# Reshaping a minibinder for a bacterial Bro-N domain-containing protein

The target, a Bro-N domain-containing protein: MNALKIFNHATFGNVRAVDRGGQPWFVAKDVCDCLDIRTNDAANSLDEDEKGYESIVSLGGAQQTLIISEPGLYSLILRSRKPDAKAFKRWLVHEVPRPEAGSAGPTAGRRCRSPCLQELDG

The starting binder: SNSAKLRQQLMEYVFQFLSLFRQLRKAKKKLKKSGSRSARAIKKIEALEREIEKSFKEIAKLMKELRKAEEEERRRKNQ

A model of the two together, with the target as the first chain:
Amino acid sequence: MNALKIFNHATFGNVRAVDRGGQPWFVAKDVCDCLDIRTNDAANSLDEDEKGYESIVSLGGAQQTLIISEPGLYSLILRSRKPDAKAFKRWLVHEVPRPEAGSAGPTAGRRCRSPCLQELDG
Amino acid sequence: SNSAKLRQQLMEYVFQFLSLFRQLRKAKKKLKKSGSRSARAIKKIEALEREIEKSFKEIAKLMKELRKAEEEERRRKNQ
């Protein structure tokens, strides 16, 4: 029966938060979805006092859900890789489909298996 | 009180940052699905990345200011 406050700010994008001792704590999954990072990676990067668990009602029941503190949220944002023009251009070339025309060769799909797609996260 | 003001400002920038990041992710996903590299869509994504970088710099700046303000308030309380 914790009072779940959902911050439906136009700028917040439906990140759920709970009031914990007068401070907002944020559902880690919602933040990680915004930042496009894995929740495990976020949890591993946070100090013990920046994370916790709260019973939050979701799909059909209350679940122990990872939450992060306000300082933890700031830490995740600072650790998120800043947008980088090189990273964007690499993403564009490798992840966005090319136009069909123009390319002559056969499209036999042997691609290099090496991760030239270095993740934006370290 | 000074730290409270800075904390509120910081949270506003954090909310903006998260919203911009979500918009960027949606725009990239839409571009990836479209099968063509629209110059308009690419320019939109580039503009979003510039806004995100500006917001990130402000967050980093405000976090430094908040740390200083909290440290000064701690000193005053210990006297």

All structures and binding outcomes here are computed predictions, not measurements.

## The binder's first helix and loop

What happens with L10W+R25H+L31E in the binder's first helix? The starting design has no reliable placement on the target, so the old residues have no known partners. The calculation disfavors this variant, which also fails to settle. The starting design remains the baseline, the design to beat.

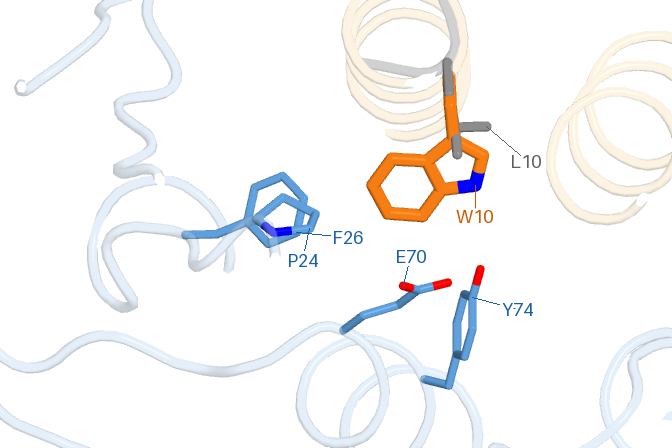
L10W near target F26, E70 and Y74, with the old binder overlaid on the new pose, the old side chain gray, the new one orange and target residues blue. Dashes in these pictures mark polar contacts in a single prediction; the text counts only contacts that most of the models share.

How about R7M+E49V, trading a charge in each helix for a hydrophobic side chain? Neither old residue has a known contact. Computed binding goes down, and the placement stays uncertain.

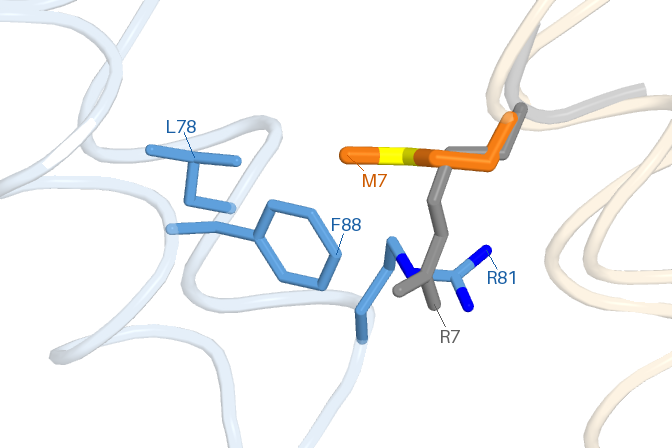
R7M near target L78, R81 and F88, with the old binder overlaid.

What does L18F do alone, putting a ring in place of a leucine with no defined partner? It is disfavored, and without a trustworthy pose, contacts cannot say why.

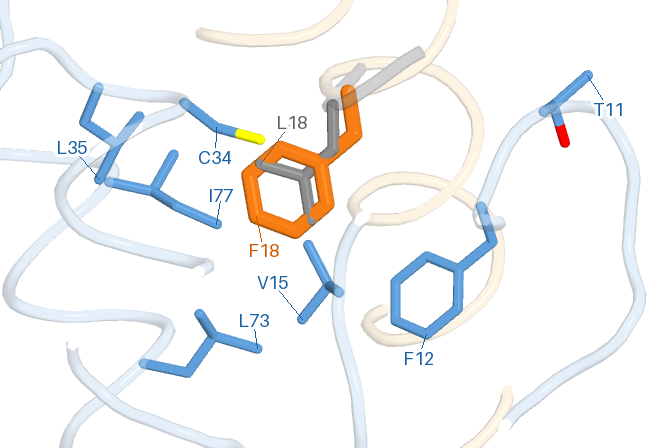
L18F among target F12, V15, C34, L35 and I77.

Consider F17T+G35L: what follows from removing a ring and filling out a loop glycine, neither with assigned contacts? Computed binding falls, and the binder still has no clear seat.

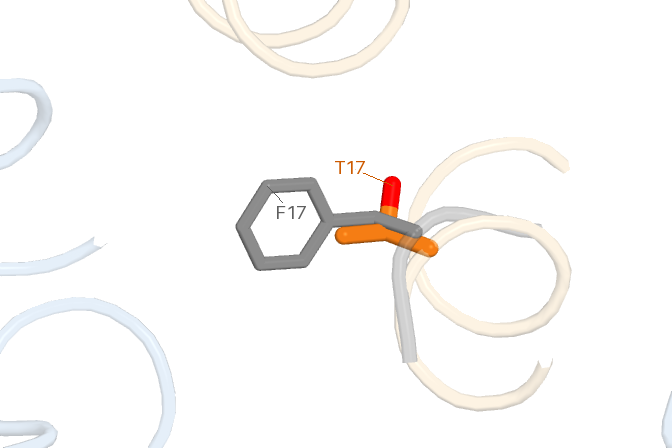
F17T, with the old binder overlaid and no target residue close enough to draw.

Does moving an aromatic side chain matter? R7Y+F15E adds one and replaces another with an acid, again at positions without known partners. The calculation disfavors the pair, and the pose remains unresolved.

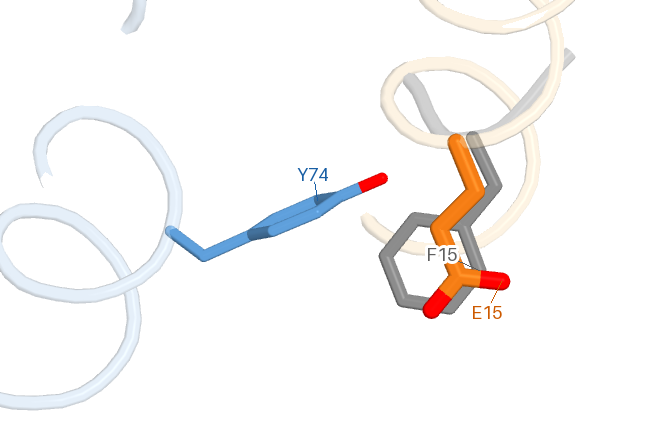
F15E near target Y74, with the old binder overlaid.

What of R7F+K32T, which removes two positive charges whose contacts are unknown? Computed binding drops, with no dependable interface to interpret.

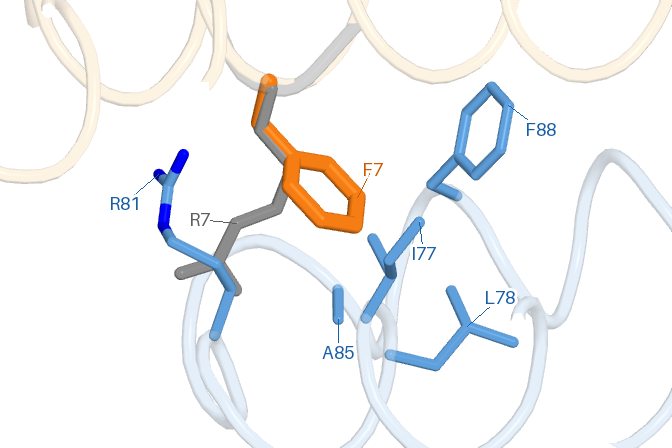
R7F near target I77, L78 and F88, with the old binder overlaid.

And F17M+R37D, exchanging a ring for a flexible chain and reversing a loop charge? Neither original has an established partner. This variant is disfavored and stays unplaced, so the baseline is still the starting design.

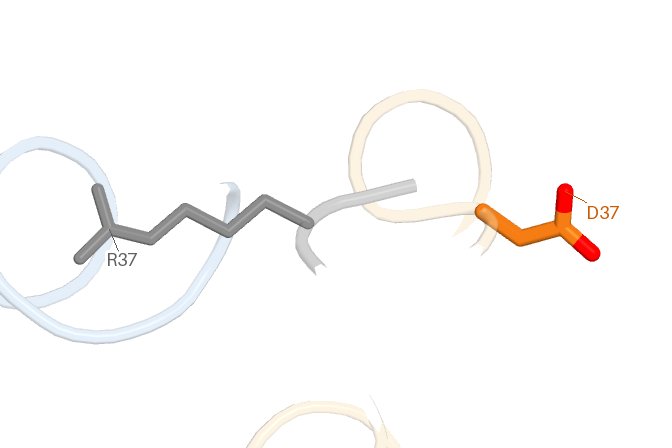
R37D, with the old binder overlaid and no target residue close enough to draw.

## Along the binder's second helix

What does F56Q do to a helix 2 position that has no defined contacts? Computed binding rises sharply, and the variant becomes the baseline. The binder now takes a definite pose, with Q56 hydrogen bonding to the backbone of target I77 and S80. A plausible reading is that the bulky ring obstructed a close approach, whereas a slimmer side chain fits beside this exposed backbone.

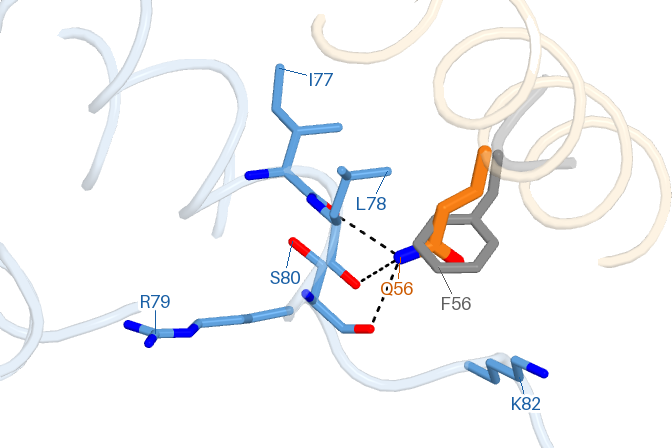
F56Q beside target I77, S80 and K82.

What about F21M+S55A? Binder F21 rests against target L35, while S55 has no lasting contact. The calculation favors the pair, and both mutations are kept. M21 still meets target L35, and A55 still has no steady partner. Methionine may fit more easily and alanine may stabilize the helix, but their shares cannot be separated.

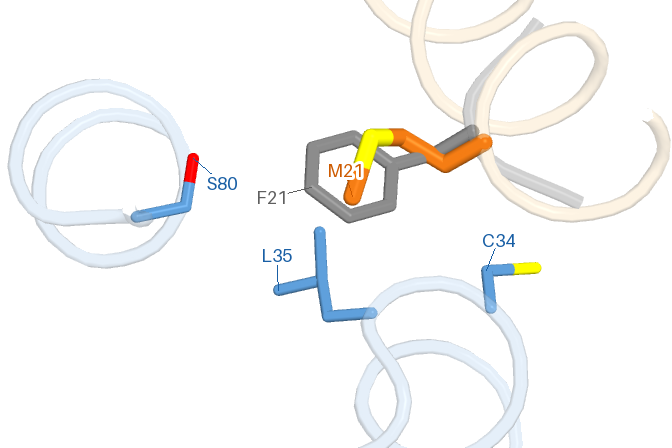
F21M near target C34, L35 and S80.

How does K28E+E46N fare? Binder K28 lies against target F88 and W91, and binder E46 also touches that F88. Computed binding goes down steeply, so the baseline stands.

E28 keeps target F88 but loses W91, and N46 only grazes target K89. Binder K32 loses its salt bridge to target E95, and binder I42 leaves F88. New contacts, binder L31 with target F88 and binder E53 with target K82, do not compensate. Lysine's long chain and positive charge may suit this aromatic patch with acids nearby better than glutamate does, though neither mutation is isolated.

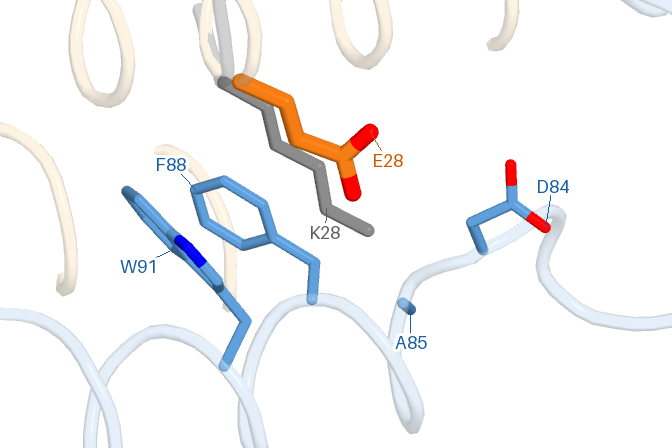
K28E near target D84, F88 and W91.

What comes of A39K+E49I? Binder A39 has no steady partner, and E49 sits against target P83. The variant is favored and becomes the baseline. I49 reaches target D84 and F88, while K39 makes no regular contact. Binder L31 gains target F88 as K28 loses it. Isoleucine plausibly covers the ring and removes an acid near target D84, although K39 may contribute too.

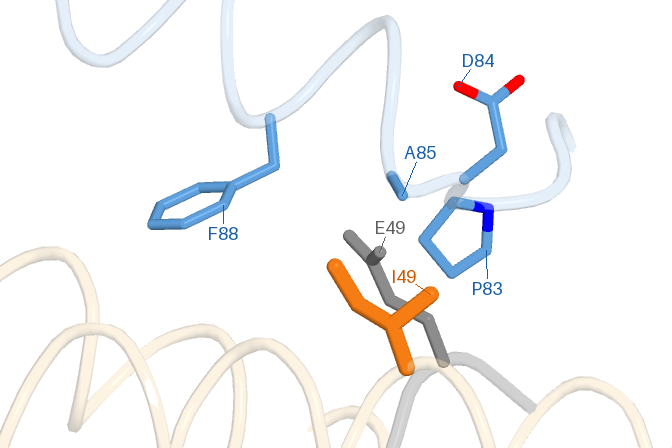
E49I beside target P83, D84 and F88.

Suppose the mutations are E46N+Q56A, where binder E46 touches target F88 and Q56 touches target K82: which way does it go? Computed binding is essentially unchanged, and the baseline is retained. Both replacements keep those partners, and binder F17 gains target K82.

Alanine has no side-chain hydrogen bonds, so the earlier gain at position 56 may owe more to removing the ring. The tolerance of N46 here also points suspicion at K28E in the earlier loss.

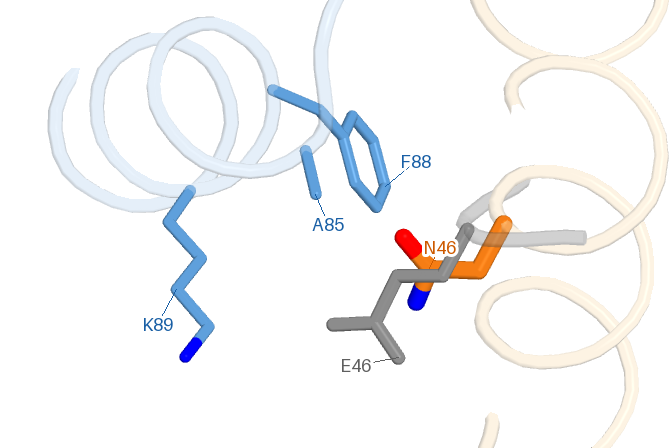
E46N near target A85, F88 and K89.

## Around target Y74, F12 and C34

What is the effect of V14A+M63L? Binder V14 contacts target L73, Y74 and I77, and M63 contacts target Y74 and L78. Computed binding goes up, and both mutations carry forward. In this model A14 and L63 each touch only target Y74, which binder M11 no longer meets. The shorter contact list does not explain the gain, though more compact side chains may let the helices sit more comfortably.

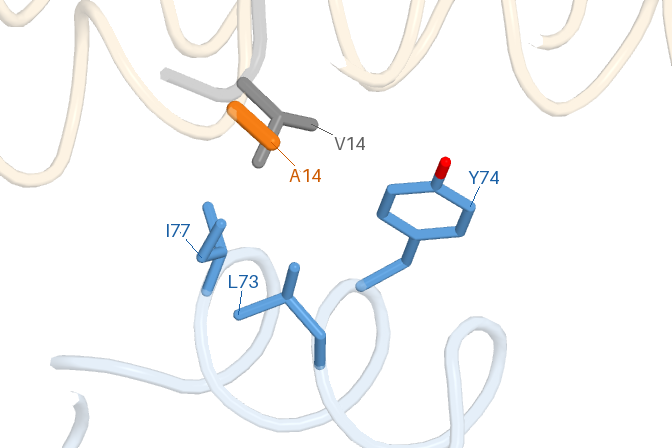
V14A facing target L73, Y74 and I77.

Where does F15M+L24T+E53D lead? Binder F15 lies on target F12, V15 and F26, L24 meets target P83, and E53 only brushes target K82, P83 and D84. The calculation favors the trio, making it the baseline.

M15 keeps all three partners, T24 hardly reaches target P83, and D53 forms a salt bridge with target K82. Binder M21 gains target K82, and binder R22 and R25 engage target C34, while binder R25 loses its salt bridge to target D36 and binder L31 leaves target F88. The shorter acid may position its charge better, but no single mutation can take the credit.

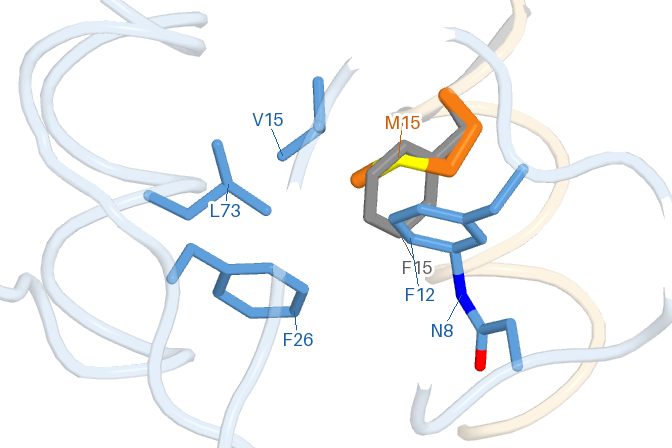
F15M among target F12, V15 and F26.

What happens under F17S+R25H+D53E? Binder F17 covers target L35 and I77, R25 touches target D36 and hydrogen bonds to the D33 and C34 backbone, and D53 pairs with target K82. Computed binding declines, and the mutations are dropped.

S17 scarcely reaches target I77, H25 loses the bond to target D33, and E53 loses the salt bridge. Binder M21 and I52 also slip off target K82. Reduced hydrophobic cover and fewer polar links could each explain the decline, despite new contacts with target I77 and L78.

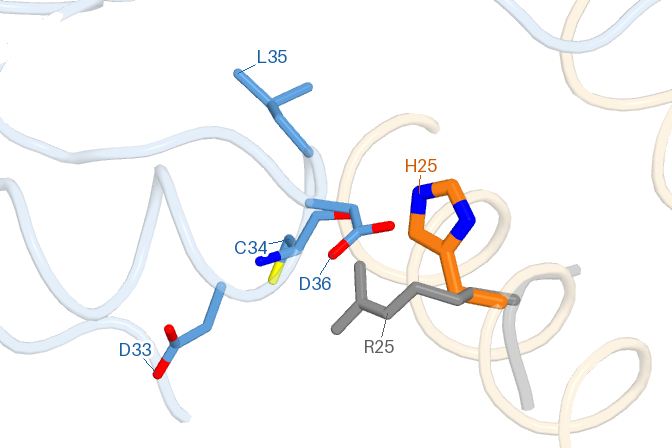
R25H beside target D33, C34 and D36.

## The two ends of helix 1

How does the calculation treat R7H+L10Q? Binder R7 just brushes target Y74, and L10 rests on it. The pair is disfavored, leaving the baseline in place. H7 hydrogen bonds to target E70 and Q10 still meets Y74, but binder L63 loses that tyrosine. The new bond may not repay the disturbed packing.

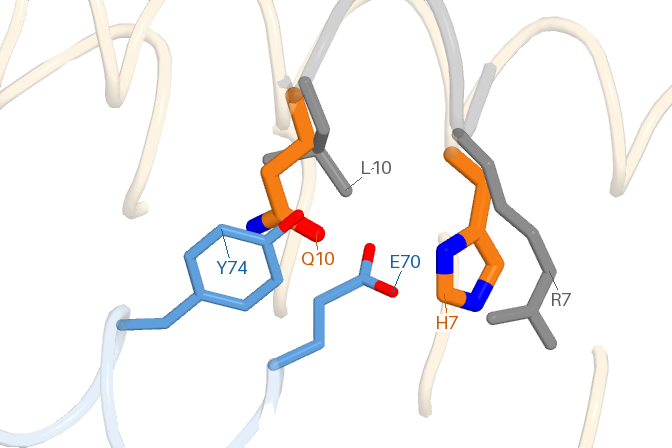
R7H+L10Q near target E70 and Y74.

What about R22K+R37P? Binder R22 contacts target N14 and C34. Loop residue R37 lies along target L92, V96 and R98 and bonds to the V96 backbone, close to the like charge of R98. Computed binding holds about level, so the baseline stays.

K22 makes only glancing contact and P37 keeps just target V96, while binder L31 gains target W91, L92 and V96. That packing and relief from charge repulsion may offset the losses.

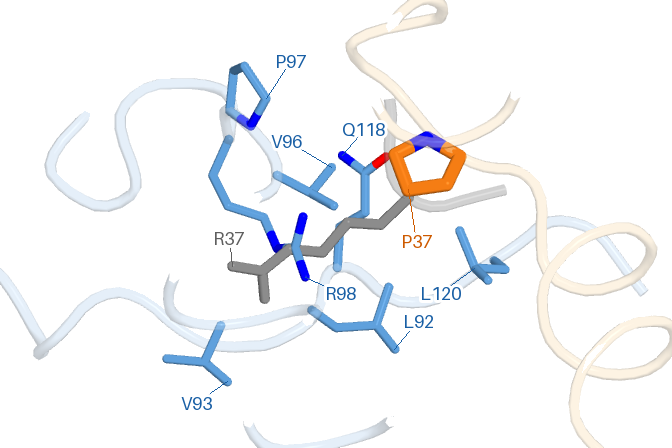
R37P near target L92, V96 and R98.

Does L10R, replacing a leucine that rests on target Y74, change the picture? The calculation has no real preference, and the mutation is not kept. R10 retains that packing, hydrogen bonds to the tyrosine and forms a salt bridge with target E70, while binder I59 loses target L78. The cost of taking these polar groups out of water may cancel their benefit.

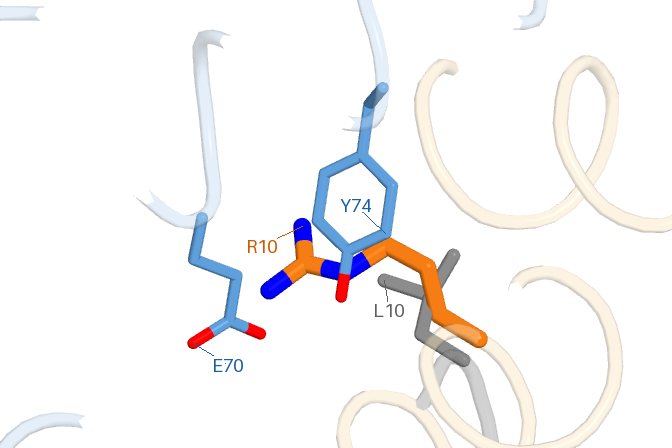
L10R beside target E70 and Y74.

## What the target asks of a binder

The best design carries V14A+F15M+F21M+L24T+A39K+E49I+E53D+S55A+F56Q+M63L. Its predicted binding is far above the start's, and its pose is confidently modelled.

Its sequence: SNSAKLRQQLMEYAMQFLSLMRQTRKAKKKLKKSGSRSKRAIKKIEALIREIDKAQKEIAKLLKELRKAEEEERRRKNQ

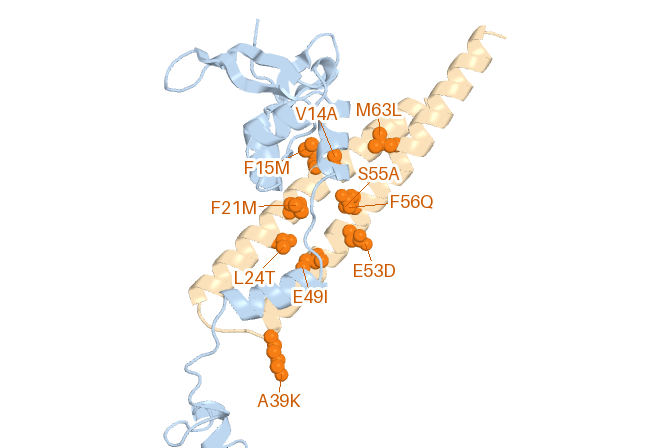
The final complex, with the target pale blue, the binder pale orange and side chains that differ from the start as orange spheres.

The predictions favor a largely hydrophobic interface. Binder M11 and M15 cover target F12 and F26, and binder F17, L18 and M21 gather around target L35. Binder L10, a small A14, I59 and L63 line the target helix bearing Y74, I77 and L78. Binder I42, I45 and I49 supply branched side chains for target F88.

Around that core, the favored design places long positive side chains at binder 25, 28 and 32, facing the target's D33–C34 backbone, aromatic F88 and W91, and acidic E95 respectively. A short acid at binder 53 pairs with target K82. Position 56, the clearest single lesson, calls for something slimmer than phenylalanine, with glutamine or apparently alanine sufficing.

The predictions argue against that ring at 56 and, less certainly because the mutations came in groups, against an acid at 28 or shrinking 17 and 25. An added hydrogen bond or salt bridge does not by itself guarantee better computed binding.